# A nanobody against a polyketide cyclase/dehydrase

The target, a polyketide cyclase/dehydrase from Hyphomicrobiales: MTTIVETTRIAERPDALWHEIGRFGAVGEWHPLLDKVESEGEREGCRRTAEAKDGSRQTERLFETDAEQHFYRYGIESTTMPVRDYVAEFKVQDNHDGTSTVVWLAEFQPEADEPKATEAIRDFLRTGLNNLAAVHGK

The starting nanobody, numbered sequentially along its chain: EVQLVESGGGLVQAGGSLRLFCAASGFTFGNTQAAWLRQAPGKRREWVALIISSGTTYYADSVKDRFTISRDNAKNTVSLQMNSLKPEDTAIYFCARQTPDGELLWGQGTQVTVSS

Predicted complex (target, then binder):
């Protein structure tokens, strides 16, 4: 079991930031490595299908969403990556000073070439968070 | 003290080229991620080009095939070659670099103005 946690600080209030990025289907609107993201909806049990610029694809199911605590949890149903049992959490934390910390956690079992799979996933999470920080920076 | 300084901006005619540079002092970034973003008047800052730790590069659709991001670890610099410039490329261009600790640092920006 490999666990990756990436974080970034963003100069926006948590509720304002969550409104912009907290929908399950919104990840394609802000993540620079995604070409197309389609979602069945925003309810628990809904799926999103993501296609990345490198040609990889995955279908993910929303397990839990909480608009009051500003998080959602999801897992992969199918992926072109060499991993299995992939689960993740996306959360906007309140820093209590008008700013937020975005936390993106992933856990998975690499099937082969563990360092490459782990590094690719870390780069994916970090790239998304870096872009959020960059777009919302002053 | 760590600083990022963008340079190479200026006024250029449509169809022209510019090369932007992002120089770091006070810290060596290595193979960490680097990006160029831009902010046009009255618009939100937008991502333009990205180079990740592996050296793979990505571009926004609006600049693909016209812009090239490069990283020179020996000089601790990142650059953006901008070709076939259009008036809609007019913006302040910002360099962002990830430190080895995972922190994202920013430059002050350099103005690019493309006249029609």

All structures here are computer models, and every effect on binding is predicted from them rather than measured.

## The CDRs along the target helix

Introduced into the binder, Q33E and Q98R lower the predicted affinity. In the starting design, Gln33 of CDR1 hydrogen-bonds to the target's Thr127, Asn130 and Asp123 backbone, while Gln98 of CDR3 rests against target Arg126. The mutant has no reliable pose, so its contacts cannot be read, and the starting sequence remains the working design.

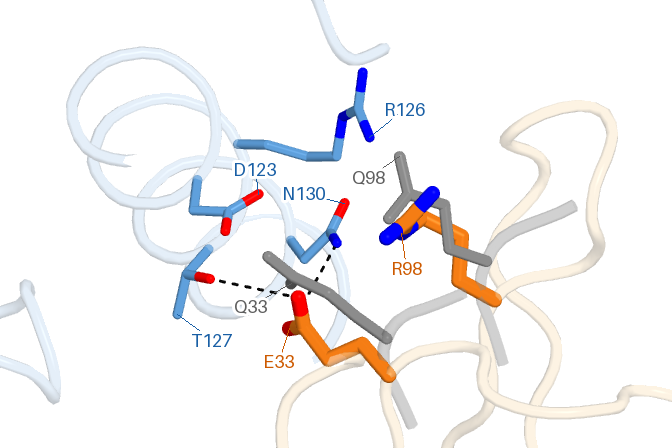
Q33E and Q98R beside target Asp123, Arg126, Thr127 and Asn130, with old side chains gray, new ones orange and target residues blue. Each close-up shows one of several predicted models, with close polar atoms joined by dashes; a bond that most other predictions lack is treated as absent in the text.

With S53G, G102T and L104R, the binder may well bind much less avidly, and the model cannot place it with confidence. Binder Ser53 had hydrogen-bonded to target Glu119 and Asp123, which a glycine has no hydroxyl to do. Threonine may also constrain CDR3 where the Gly102 backbone bonds to target Arg126, and arginine brings charge to where Leu104 lay on target Asn130 and Ala134.

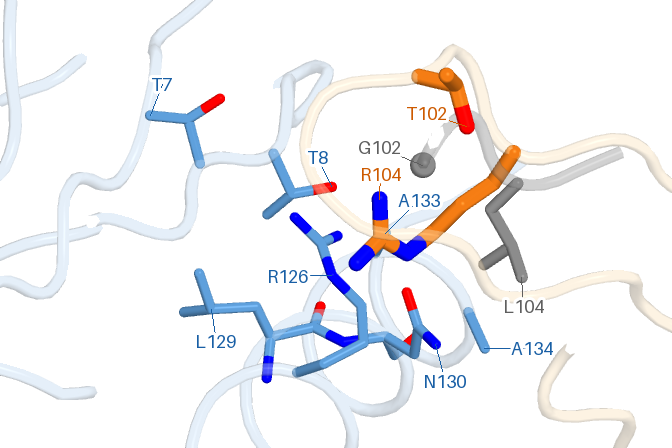
L104R and G102T, laid onto the earlier pose, near target Arg126, Asn130 and Ala134.

With S53N, Y58E and L104G, the predicted affinity falls and the pose is uncertain. Asparagine keeps binder position 53 polar, but the other mutations remove hydrophobic surface: Leu104's side chain, and the Tyr58 ring that lay against target Leu33 and Lys53.

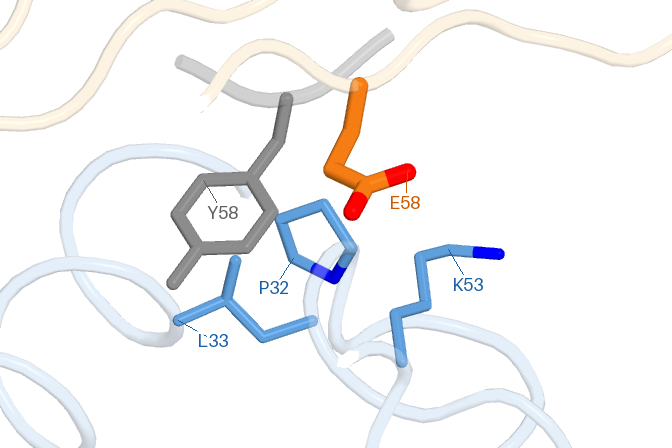
Y58E near target Pro32, Leu33 and Lys53.

The binder bearing S53F, Y58F and G102Q is predicted to engage the target less tightly than the working design, again without a dependable pose. Binder position 58 keeps its ring this time, but Phe53 cannot hydrogen-bond to the target's acids, and Gln102 is less flexible than glycine.

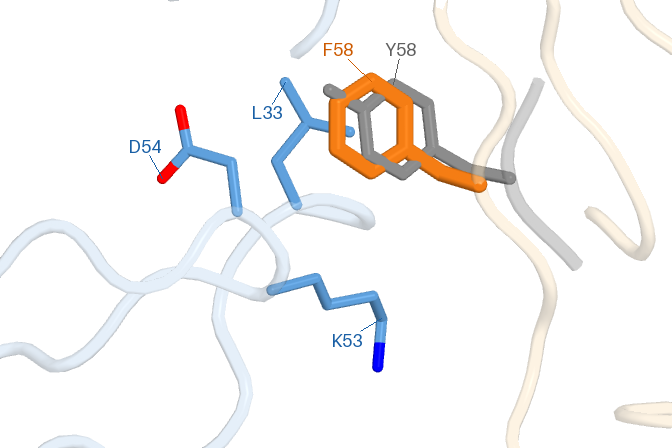
Y58F near target Leu33, Lys53 and Asp54.

L50F, I52V and S53D, all in CDR2, strongly disfavor predicted binding and leave the pose unresolved. Binder Leu50 had packed against target Thr127, while Ile52 only grazed Asp123 and Thr127. The larger ring may not fit, and the new aspartate may be repelled by target Glu119 and Asp123.

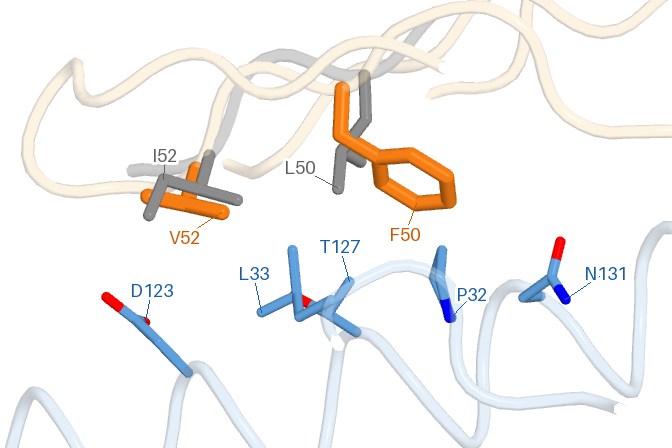
L50F and I52V near target Pro32, Asp123 and Thr127.

Introduced together, Q33S, I52N and L104F severely compromise the computed affinity. No trustworthy pose emerges, but serine is probably too short to replace binder Gln33's hydrogen bonds, and phenylalanine may be too bulky for the site Leu104 occupied.

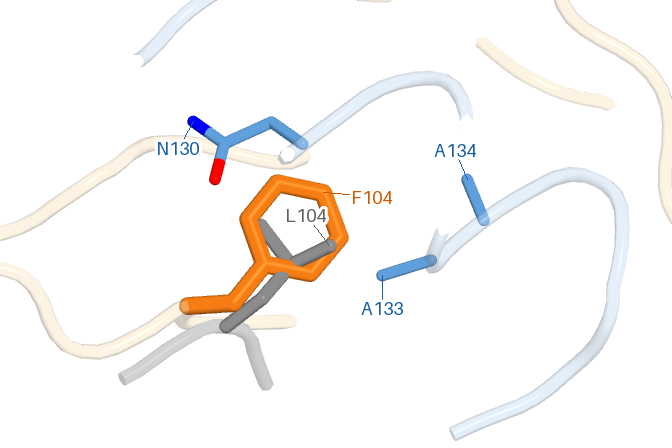
L104F near target Asn130, Ala133 and Ala134.

With I52Q and L104I, the binder is expected to bind far more avidly. Where Ile52 made only glancing contact, binder Gln52 packs against target Asp123 and hydrogen-bonds to Thr127, a good use of a long, neutral polar side chain. Binder Ile104 still covers target Asn130 and Ala134 and now reaches Ala133. Elsewhere, binder Leu50 gains target Pro32, Leu37 replaces Arg44 against target Val135, and Ser53 loses its bond to target Asp123. The mutations cannot be credited separately, and both enter the working design.

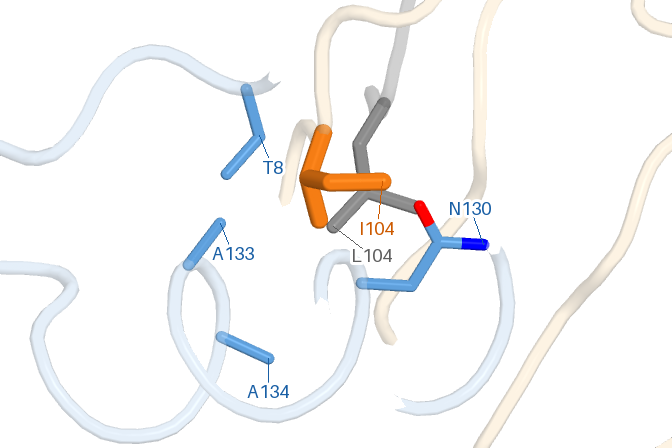
L104I near target Thr8, Asn130, Ala133 and Ala134.

With Q33D, Y58I and the reversion I104L, the predicted affinity falls steeply. Binder Ile58 and Leu104 touch the same target residues as their predecessors, but the short Asp33 only brushes target Arg126, Thr127 and Asn130 and loses glutamine's hydrogen bonds. Binder Gln52 also stops packing on target Asp123, and Gly102 lets go of Arg126. Reach at position 33 seems to matter.

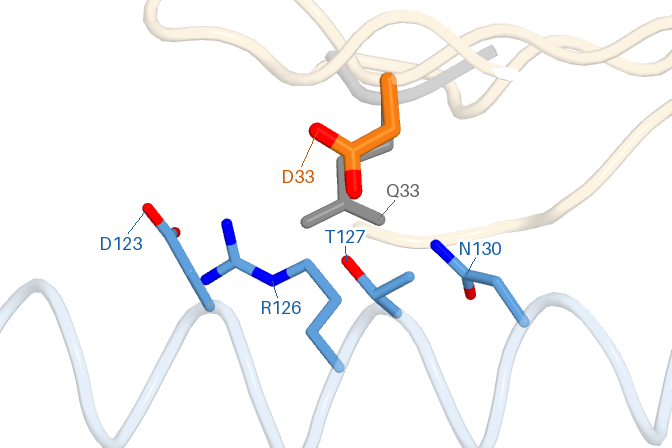
Q33D near target Asp123, Arg126, Thr127 and Asn130.

## CDR2, the target loops and neighboring positions

The binder bearing Y58G, Y59N and I104T is modelled to engage much less tightly than the working design, with no settled pose. Binder Tyr59 had scarcely touched target Lys53, so likelier causes are the missing Tyr58 ring and the smaller, more polar threonine facing the target's alanines.

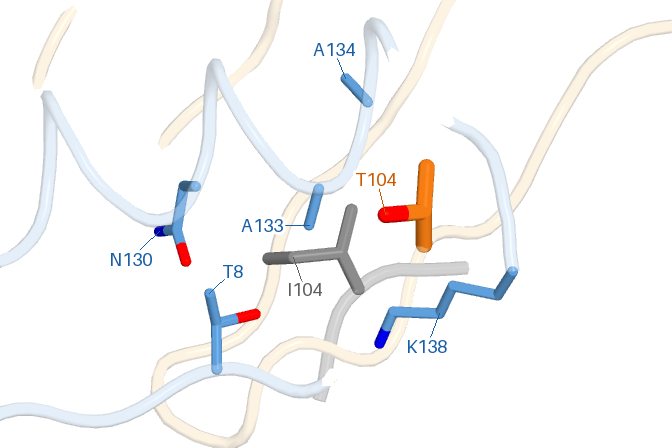
I104T near target Asn130, Ala133 and Ala134.

Q33L and Q98E strongly disfavor binding in the model, which finds no convincing pose. In the working design both binder glutamines pack against target Arg126 and hydrogen-bond to Asn130. Leucine cannot make such side-chain bonds, and any attraction between Glu98 and target Arg126 appears not to compensate.

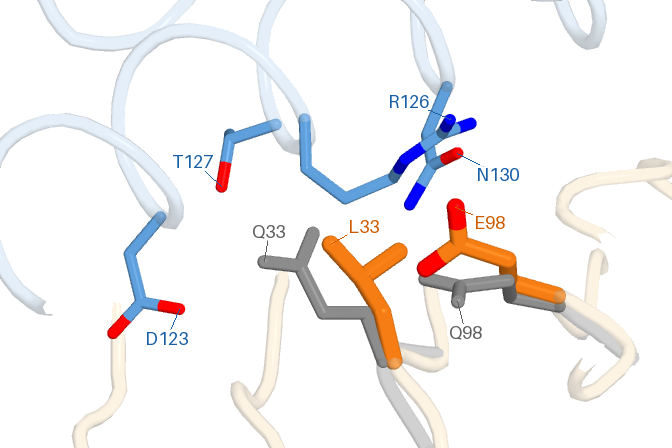
Q33L and Q98E, laid onto the earlier pose, near target Arg126, Thr127 and Asn130.

Introduced into the binder, A34V in CDR1 and T56S in CDR2 sharply reduce the predicted affinity. Neither position touches the target steadily, before or after, so direct contacts do not explain this. Packing is lost elsewhere, between binder Leu37, Leu50 and Gln52 and target Val135, Thr127 and Asp123 respectively. Perhaps the larger valine shifts its neighbors.

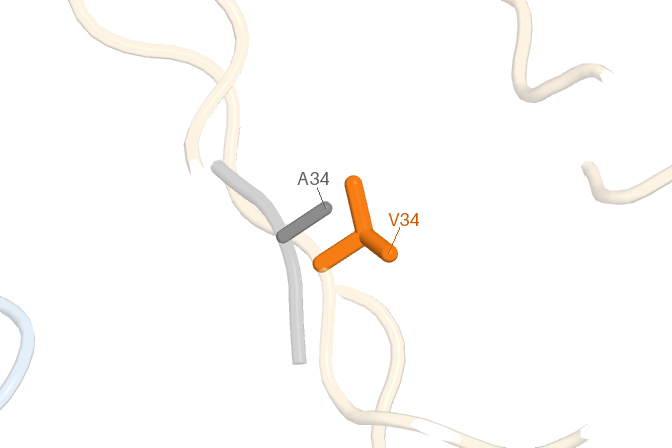
A34V, with no target residue close enough to be drawn.

With L50Y, Y59F and I104T, the binder may well bind far less avidly, and its placement is doubtful. Tyrosine could crowd the spot where binder Leu50 meets target Pro32 and Thr127, though the hydrophobic surface lost at position 104 could also be responsible.

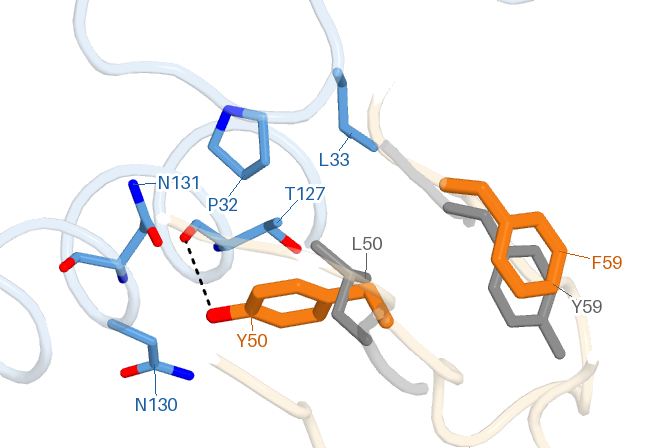
L50Y and Y59F near target Pro32, Leu33 and Thr127.

With L50F and Y58L, the computed affinity drops heavily and no firm pose is found. The binder gains a ring at position 50 and loses the one that met target Leu33 and Lys53. Every aromatic tried at 50 has accompanied a large predicted loss, which suggests limited room, although none is tested alone.

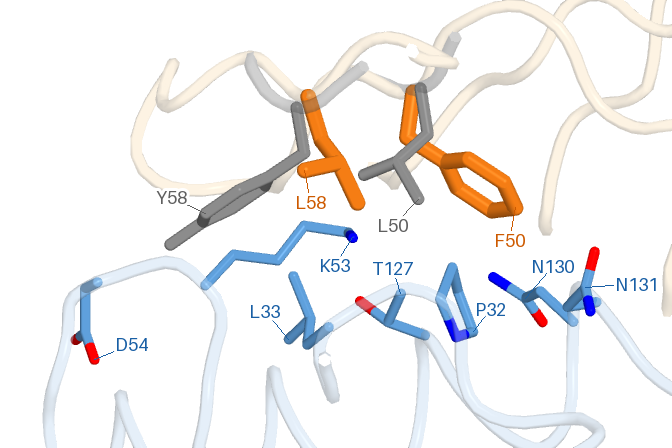
L50F and Y58L near target Pro32, Leu33, Lys53 and Thr127.

## The charged residues and the target strand

The binder bearing Q52L and Q98R is predicted to engage the target less tightly than the working design. Binder Leu52 merely skims target Thr127, giving up the hydrogen bond and the packing on Asp123. Binder Arg98 keeps the bond to target Asn130 and forms a salt bridge with Glu6, but sits near the like-charged Arg126, which also loses its bond to binder Gly102. A new salt bridge does not guarantee a net gain.

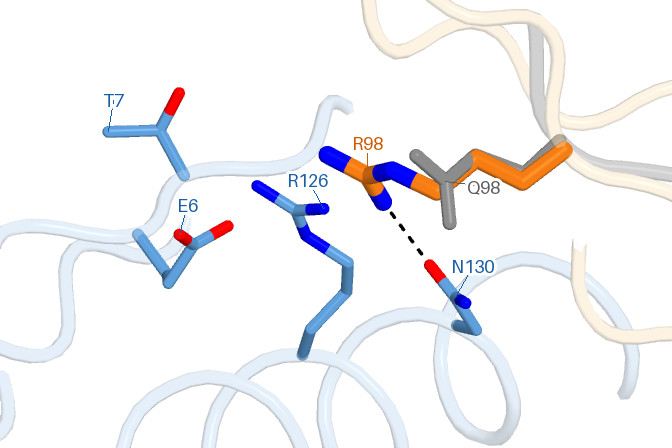
Q98R near target Glu6, Thr7, Arg126 and Asn130.

Q33E, S53R and Q98S favor predicted binding. Binder Ser53 no longer had a steady partner, whereas the long, positive Arg53 forms salt bridges with target Glu119 and Asp123, despite nearby target Arg122. Binder Glu33 keeps the hydrogen bonds to target Thr127 and Asn130, and Ser98 keeps the one to Asn130. Some contacts go, including binder Gly102's bond to target Arg126, while binder Trp106 gains target Lys138. The salt bridges plausibly drive the gain, and the first mutant's loss now seems more attributable to Q98R than to Q33E, though the backgrounds differ. All three mutations join the working design.

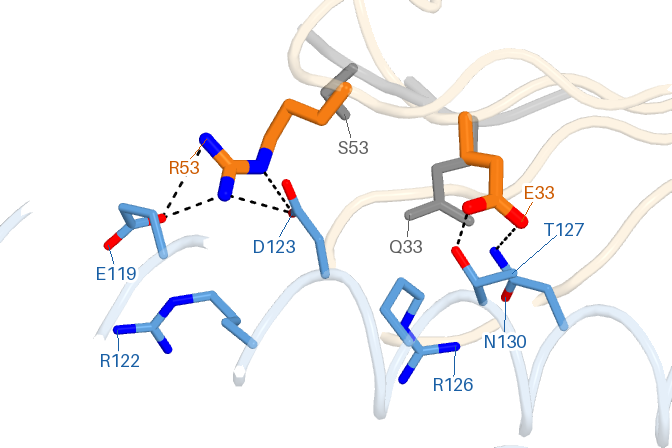
Q33E and S53R near target Glu119, Arg122, Asp123, Thr127 and Asn130.

Introduced into the binder, T56A, T57E and E103W improve the predicted affinity. Binder positions 56 and 57 make no steady target contact in either form. Glu103 had none either, but the broad ring of Trp103 packs against target Arg9, Ile10, Ala11 and Thr99, and neighboring Gly102 gains a backbone-to-backbone hydrogen bond with target Arg9. This extension of CDR3 onto a target strand is the likeliest explanation, and all three mutations are kept.

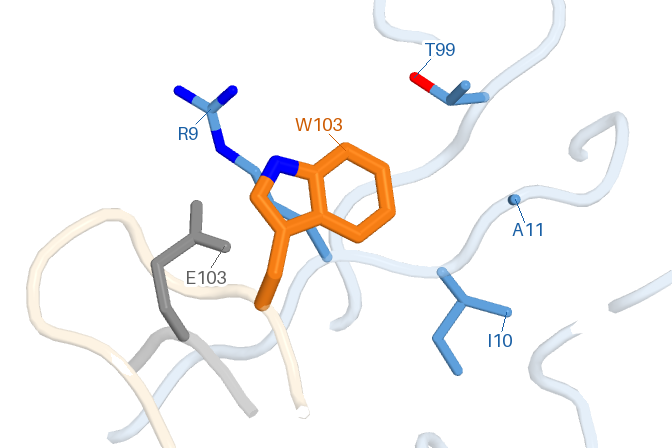
E103W near target Arg9, Ile10, Ala11 and Thr99.

## What this target wants from a binder

The best design carries Q33E, I52Q, S53R, T56A, T57E, Q98S, E103W and L104I. It has a confidently modelled interface and is predicted to bind far better than the start.

Its sequence: EVQLVESGGGLVQAGGSLRLFCAASGFTFGNTEAAWLRQAPGKRREWVALIQRSGAEYYADSVKDRFTISRDNAKNTVSLQMNSLKPEDTAIYFCARSTPDGWILWGQGTQVTVSS

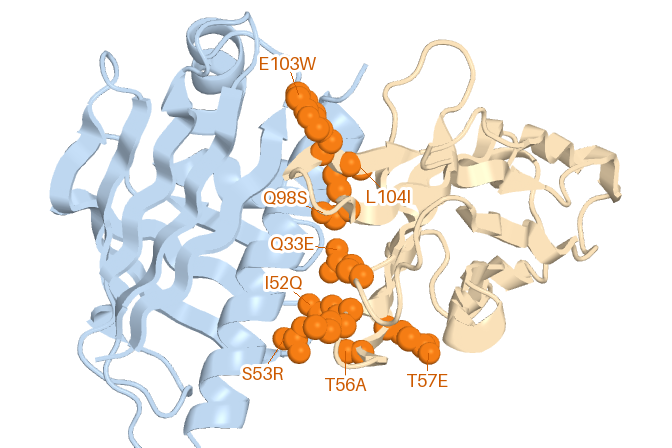
The final complex, with the target pale blue, the binder pale orange and side chains that differ from the start as orange spheres.

Along the target helix, the predictions favor long polar binder side chains: Glu or Gln at 33 for target Thr127 and Asn130, Gln at 52 for Asp123 and Thr127, and Arg at 53 for Glu119 and Asp123. Farther along, the target's Ala133 and Ala134 suit the aliphatic binder Ile104, with framework Leu37, Arg45 and Trp106 also contacting Ala134.

To either side, they favor binder Leu50 and Tyr58, with framework Trp47, against the target's Pro32, Leu33 and Lys53, and binder Gly102 and Trp103 against the strand around target Arg9.

They disfavor short or nonpolar residues at binder position 33, aromatics at 50, Asp at 53, loss of the ring at 58, Arg at 98, and tiny, polar or bulky residues at 104. Even changes without direct contact, such as those around binder Ala34, call for care. Since every mutant combines mutations, each of these preferences is an inference.